Mutations of a minibinder against a putative sensor histidine kinase

The target was a putative sensor histidine kinase from Heliorestis convoluta, possibly a single domain of that protein.

Target sequence: MENTRFLVKEKNKETEVQENLDRVMTHLNSIILEIRLYVHDLRPLRIEKGLLSDVIQERLHFLRRASSLLIDFSIQGEEPEELATQLKEDLLLIINESLTNAIRHARSTKVQIMLIYKAQGMHLSIHDNGIGISTLNKGGFGIASMIERASRIGGTLTIASPPEGGTKVEGFFPY

Starting minibinder sequence: MSWRELTREEIEEVLRRNGQEEVARRLINVKGYAAVNKRGATVYVFEARRPNGSPAAAIIVEPPQ

Folding the sequences together gives this model.
């Protein structure tokens, strides 16, 4: 009788330890990927003269090789030749913060990114399949940075949990 | 930054014009707040519950008029 209760209690502790180890491993993997994202967010990547789409593609190419994250990136329309450097920098930072949130906080396995170039500006959409907005855990999310960037370039920005799940970041940013 | 609580009508309109009309219709106990930041942009924060009790939120930034 007592040996049976001891074995059941010991089994429950092993399950709790395994769950804690899984959480730690998830956290460590997200930190490692965040460090890799930070290294690739360095200014010397020449955003002033390059197309924004080329800079994004290079960053996504790195992420696809460095992680198991599935990234769909689509572009519609023609990128204007002379986008302001400030606009490109702020958009890239919004994309980086959204990717960081998807990996670190939402534990996403898939992210969809869409850019639509229109005559008056561009539409950006970033949708992950994570656990949704954890706005209650706001530390380290970069939401304040995304708000500041959108405000600086005079764009609209929406960060929400759509009905189909995950987190969706959408915006329209005039040229 | 001074936050103002939104009326139900304001909540529905802000959510609708920003593509969040499905969220506006399907949530319960929706509360919304607005403030203007240093750059003159309006920042909206919405908090709500889904029918199953789980939390929902949205943050919307609109440029000045």
């Amino acid at each position: 009788m007592e040996n049976t209760r001891f074995l059941v209690k010991e089994k429950n502790k092993e399950t709790e330890v395994q769950e804690n180890l899984d959480r730690v491993m998830t956290h460590l993997n997200s930190i490692i990927l965040e460090i890799r994202l930070y290294v690739h967010d360095l200014r010397p990547l020449r955003i002033e003269k390059g197309l924004l789409s080329d800079v994004i593609q290079e960053r996504l190419h790195f992420l696809r090789r460095a992680s198991s994250l599935l990234i769909d990136f689509s572009i519609q329309g023609e990128e204007p030749e002379e986008l302001a450097t400030q606009l490109k920098e702020d958009l890239l930072l919004i994309i980086n913060e959204s990717l960081t949130n998807a990996i670190r906080h939402a534990r996403s396995t898939k992210v969809q990114i869409m850019l639509i170039y229109k005559a008056q500006g561009m539409h950006l959409s970033i949708h992950d399949n994570g656990i949704g907005i954890s706005t209650l855990n706001k530390g380290g999310f970069g939401i304040a940075s995304m708000i500041e960037r959108a405000s600086r370039i005079g764009g609209t920005l929406t960060i929400a949990s759509p009905p189909e799940g995950g987190t969706k970041v959408e915006g329209f940013f005039p040229y | 930054m001074s936050w103002r609580e939104l009326t139900r009508e304001e909540i529905e309109e802000v959510l609708r014009r920003n593509g969040q009309e499905e969220v506006a219709r399907r949530l319960i106990n929706v509360k919304g707040y607005a403030a203007v930041n240093k750059r003159g942009a309006t920042v909206y924060v919405f908090e709500a519950r889904r029918p199953n009790g789980s939390p929902a939120a949205a943050i919307i930034v609109e440029p000045p008029q």

All structures and binding effects described here were computed and should not be taken as experimental measurements.

1. The binder with N18D/A57Y/I60M was predicted to underperform the working design, initially the starting sequence, by a wide margin. N18, in the binder's first helix, had grazed target T158. In its third strand, I60 had packed against T158, and A57 had lain loosely beside target I133, T135 and I159 to S161. The variant could not be placed reliably. Tyrosine may have crowded the space that alanine had occupied, but the three mutations could not be separated.

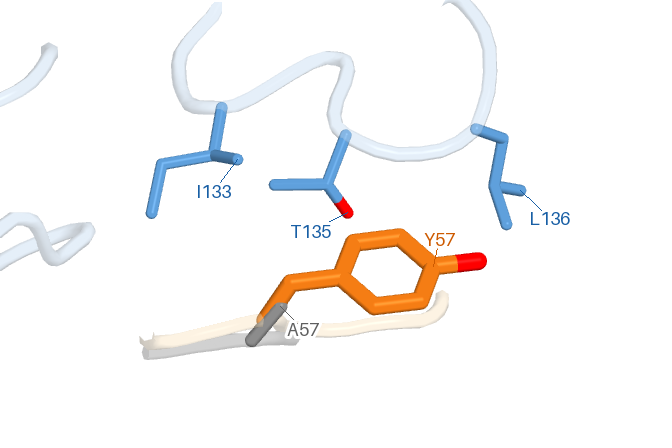
A57Y near target I133, T135 and L136, with the variant laid onto the earlier pose, the old side chain gray, the new one orange and target residues blue. These views use one predicted model apiece and draw its polar contacts as dashes; the discussion ignores those that don't recur across predictions.

2. With R39K/A58D/I59V in place, the binder appeared in the predictions to fall far short of the working design. Its loop residue R39 had formed a salt bridge with target E148. In the third strand, A58 had touched target A160, while I59 had packed against target I143 and I147 and paired its backbone with target I159. No dependable pose remained. A charge beside A160 and reduced hydrophobic packing were both plausible costs, though neither was isolated.

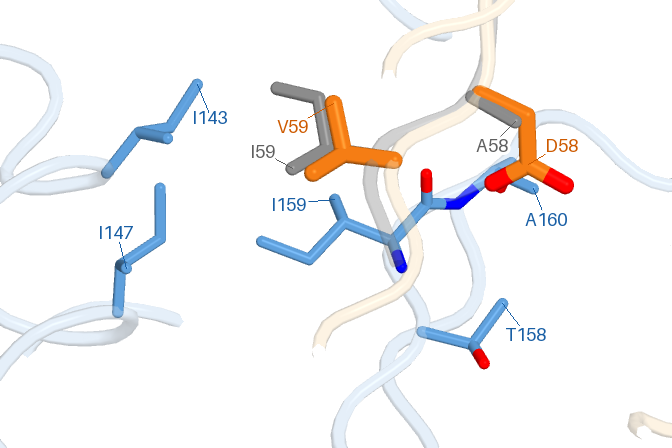
I59V and A58D near target I143, I147 and A160, with the variant laid onto the earlier pose.

3. The A58L variant's affinity was estimated to be close to that of the working design. Leucine rested on target A160 just as alanine had. The site evidently had room for a larger aliphatic side chain, but the extra bulk found no new partner, and A58 was retained.

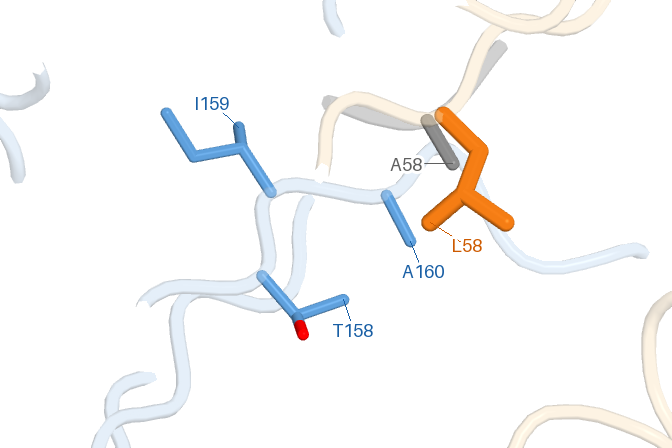
A58L beside target T158, I159 and A160, with the old binder laid onto the new pose.

4. Judged against the working design, the R26L/N37D/R39H variant's modelled hold was neither firmer nor looser. L26, in the second helix, lost arginine's faint contact with target P163. D37, in the first strand, kept asparagine's hydrogen bond to target S151. H39 replaced the salt bridge to target E148 with a hydrogen bond and still packed against S151 and R152. Binder R50 also gained a hydrogen bond to the target's S161 backbone, and binder V61 reached S151. The salt bridge thus seemed dispensable in this combination, which was not adopted.

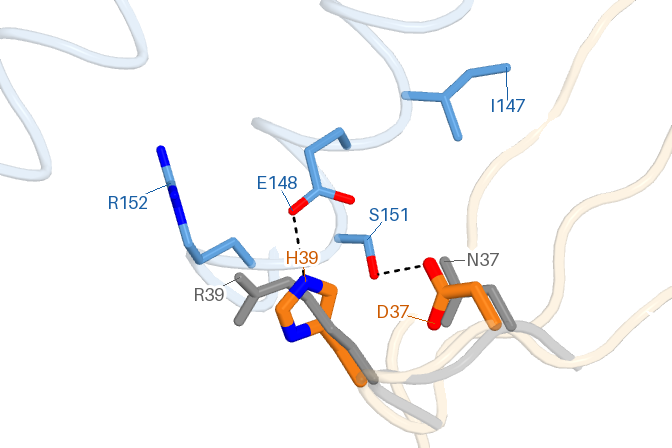
R39H and N37D beside target I147, E148, S151 and R152.

5. Introduced into this binder, I59M was a predicted setback for binding. Isoleucine had joined backbone pairing with target I159 to side-chain packing on the helix residues I143 and I147, whereas the methionine variant had no well-defined placement. Both residues are hydrophobic, so shape probably mattered: the branched isoleucine suits a strand and may have fitted this patch better than a long, flexible chain.

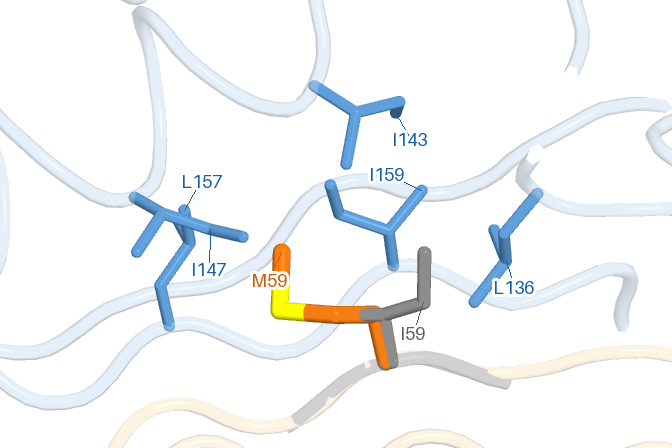
I59M among target L136, I143, I147, L157 and I159.

6. The binder with P63R was predicted to bind less well than the working design. P63, just beyond the third strand, had lain against target G154, G155 and T156, and the variant's position on the target was uncertain. Glycines leave the backbone exposed, and a compact, rigid proline plausibly sat against it more easily than a long, charged arginine.

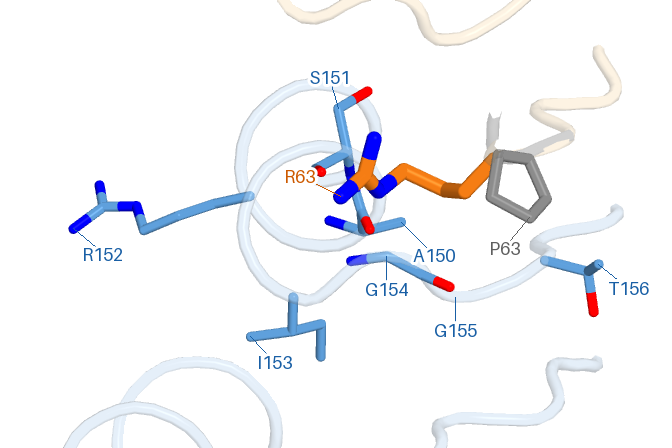
P63R near target G154, G155 and T156, with the variant laid onto the earlier pose.

7. With R26I in place, the binder appeared to match the working design in computed binding. Isoleucine packed against target P163, which arginine had only brushed, and binder V45 came into contact with target L136. These added nonpolar contacts brought no evident benefit, so R26 stayed.

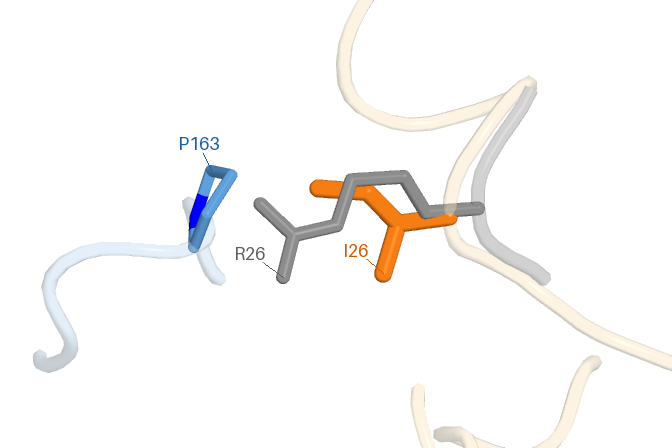
R26I beside target P163.

8. The W3F variant's affinity was estimated to be higher than that of the working design. Position 3 lay in the binder's N-terminal loop, where neither tryptophan nor phenylalanine made lasting contact with the target. The contacts therefore did not explain the gain, although an indirect effect on the binder's own conformation was possible. W3F was carried forward.

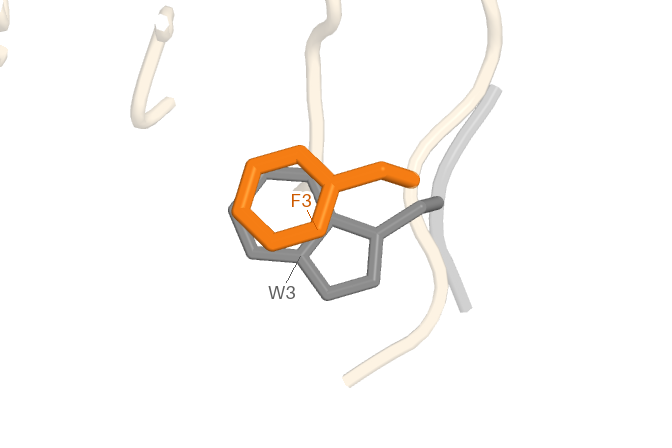
W3F, with no target residue close enough to be drawn.

9. Relative to the working design, the A57L variant's predicted hold was about the same. In the W3F model, A57 had formed a backbone hydrogen bond with target S161. Leucine packed against target I133 instead, and binder P55 lost its contact with target S134. The new hydrophobic packing may simply have offset these losses, and alanine was kept.

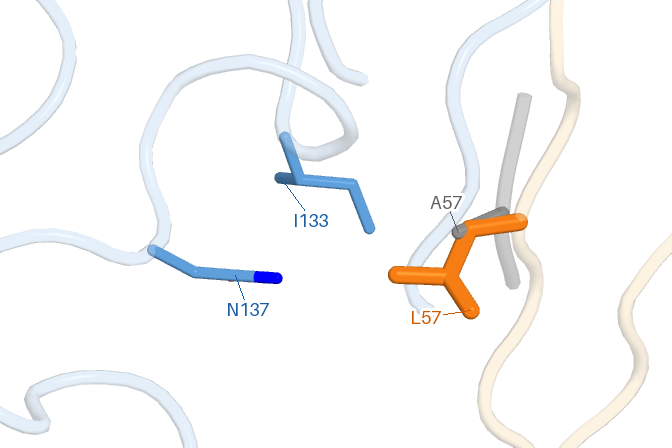
A57L near target I133 and N137.

10. Introduced into the working design, V43M was a large setback for predicted binding. V43, in the second strand, had packed against target I147, as had binder I59 and V61. With methionine, the complex could no longer be modelled with confidence. As in trial 5, the result suggested that this hydrophobic cluster suited a compact, branched side chain better than an extended one.

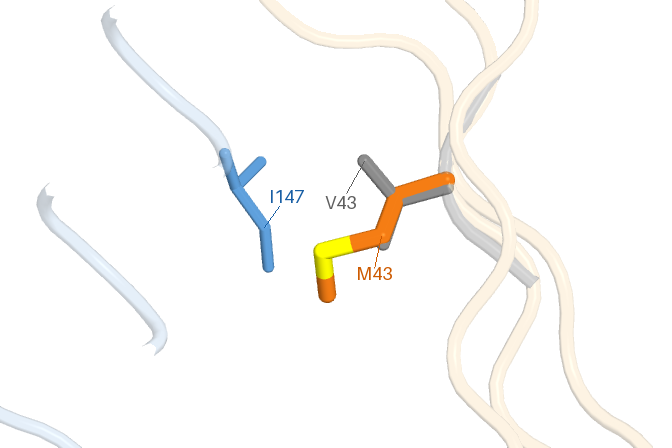
V43M beside target I147.

11. The binder with N37D/R39E/V61I was predicted to underperform the working design severely. N37 had hydrogen-bonded to target S151, R39 had paired with target E148, and V61 had packed against target I147 and L157 while bonding to the L157 backbone. No convincing pose was found. Because N37D had been tolerated in the trial 4 combination, likelier causes were a glutamate facing E148 or an extra carbon in the hydrophobic cluster, though the two neighboring acids might also have acted together.

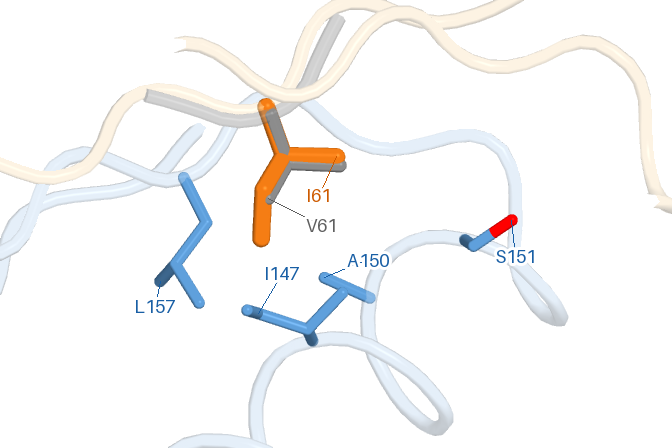
V61I among target I147, A150, S151 and L157.

12. With R39Y in place, the binder appeared in the model to outbind the working design. Arginine had bridged to target E148, but had also brought its positive charge close to target R152. Tyrosine hydrogen-bonded to E148 and preserved the packing against E148, S151 and R152. A neutral ring with a hydrogen-bond donor probably suited this mixed-charge surface because it could engage the acid without repelling the base. R39Y joined W3F in the working design.

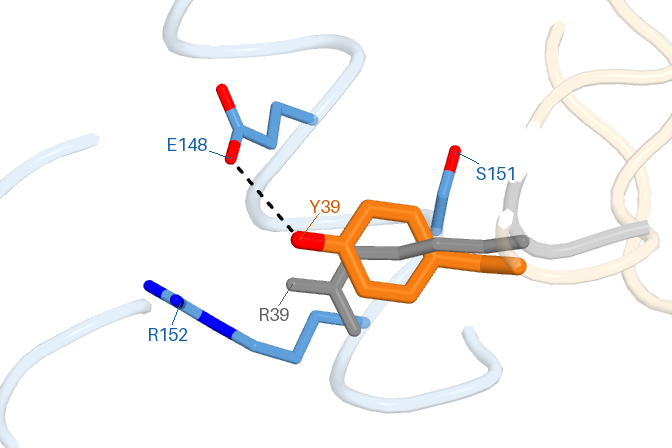
R39Y against target E148, S151 and R152.

13. The S2E/N18H/A58I variant's affinity was estimated to exceed that of the working design. Position 2, in the N-terminal loop, had no stable target contact before or after. H18 grazed target T156 where asparagine had grazed T158, and I58 kept the contact with target A160. Elsewhere, binder R26 formed a salt bridge with target E164, binder L27 packed on target P163, and binder R50 hydrogen-bonded to the target's P162 backbone. Closer engagement of this target loop may have produced the gain, but no single mutation could be credited. All three were carried forward.

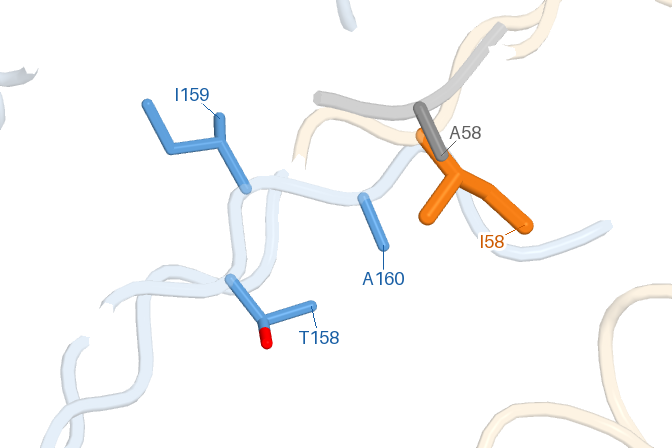
A58I beside target T158, I159 and A160.

14. Judged against the new working design, the I58F variant's modelled hold was looser. Phenylalanine still touched target A160, but binder Q20 lost its packing on target T158, R26 its salt bridge to target E164, and L27 its contact with target P163. The bulky ring may have pushed the binder's second helix and the adjoining loop away from the target.

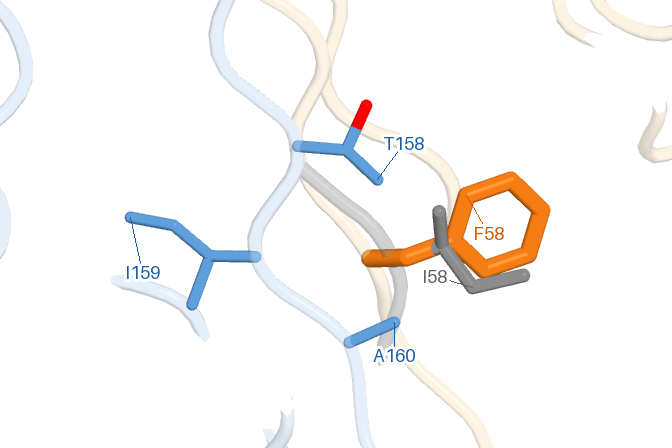
I58F beside target T158, I159 and A160.

15. Introduced at the same position, I58K was also a predicted setback. Lysine reached target T158 as well as A160, and binder R50 gained a hydrogen bond to the target's S161 backbone. However, binder Q20 again left T158, and binder R26 lost both target P163 and E164. A long, charged chain seemed less able than isoleucine to support the surrounding contacts.

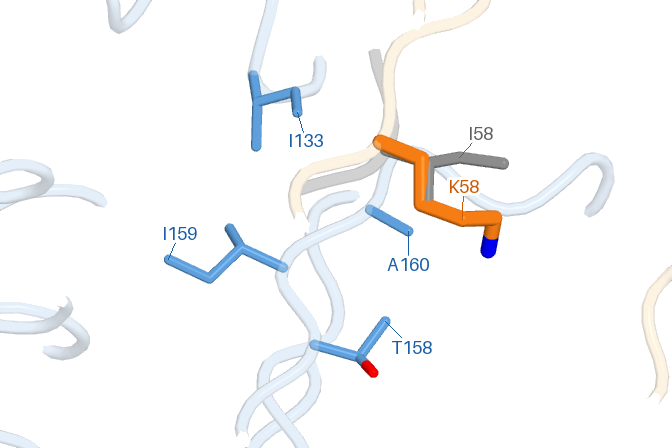
I58K near target I133, T158, I159 and A160.

16. The binder with Y39E was predicted to underperform the working design. Glutamate retained only the packing on target S151, giving up tyrosine's hydrogen bond to E148 and its packing against E148 and R152. Repulsion from E148 was a likely cause, and no compensating salt bridge formed with R152. This agreed with trial 11 without showing that glutamate alone had caused that larger loss.

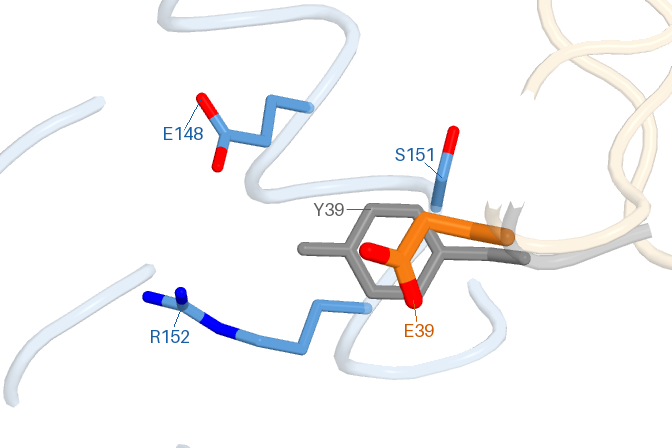
Y39E near target E148, S151 and R152.

17. With R26Q/Y39R/A57V in place, the binder appeared weaker than the working design in the predictions. Q26 still packed on target P163 but lost the salt bridge to E164. R39 regained its bridge to target E148, along with the like charge near R152. V57 kept alanine's contact with target I133 but lacked its hydrogen bonds to S161. Binder L27 and R50 also withdrew from the target's P162–P163 segment. Trial 12 had already favored tyrosine over arginine, but the share of each mutation here remained unknown.

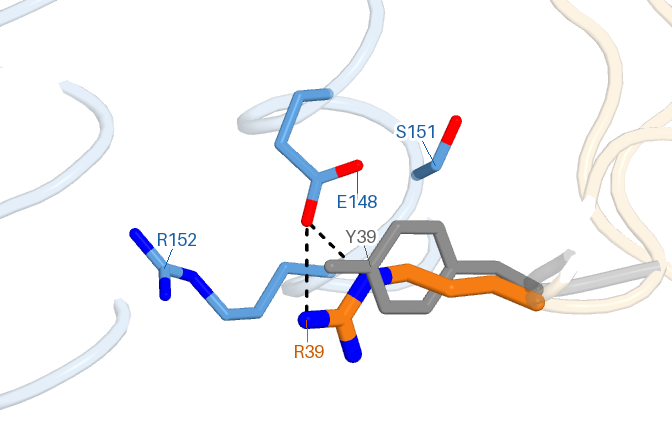
Y39R against target E148, S151 and R152.

The best design overall was that of trial 13, carrying S2E/W3F/N18H/R39Y/A58I. It had a confidently modelled interface and was predicted to bind far better than the starting binder.

Final minibinder sequence: MEFRELTREEIEEVLRRHGQEEVARRLINVKGYAAVNKYGATVYVFEARRPNGSPAAIIIVEPPQ

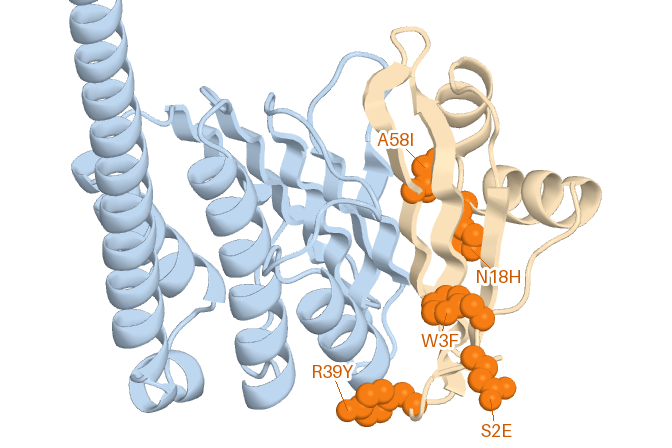
The whole final complex, with the target pale blue, the binder pale orange and side chains that differ from the start shown as orange spheres.

The predictions favored a binder that laid its third strand along the target's strand, with A57, I59 and V61 pairing through the backbone with target S161, I159 and L157. Branched hydrophobic side chains at binder V43, I59 and V61 covered target I147 and its neighbors, while I60 rested on target T158. Position 58, over target A160, suited an aliphatic residue, with isoleucine preferred to phenylalanine or lysine. Alanine sufficed at 57, and proline suited 63, against the target's glycine loop.

On the target's helix, the models favored tyrosine at binder position 39, between E148 and R152, and retained a hydrogen bond from binder N37 to S151. At the target's P162–E164 loop, the best design used binder V23, R26, L27 and R50, combining packing on P163 with a salt bridge and a hydrogen bond to the backbone. Phenylalanine was preferred to tryptophan at binder position 3 for reasons the interface did not reveal. The predictions argued against methionine at binder positions 43 and 59, an aromatic ring or charge at 58, glutamate at 39 and arginine at 63.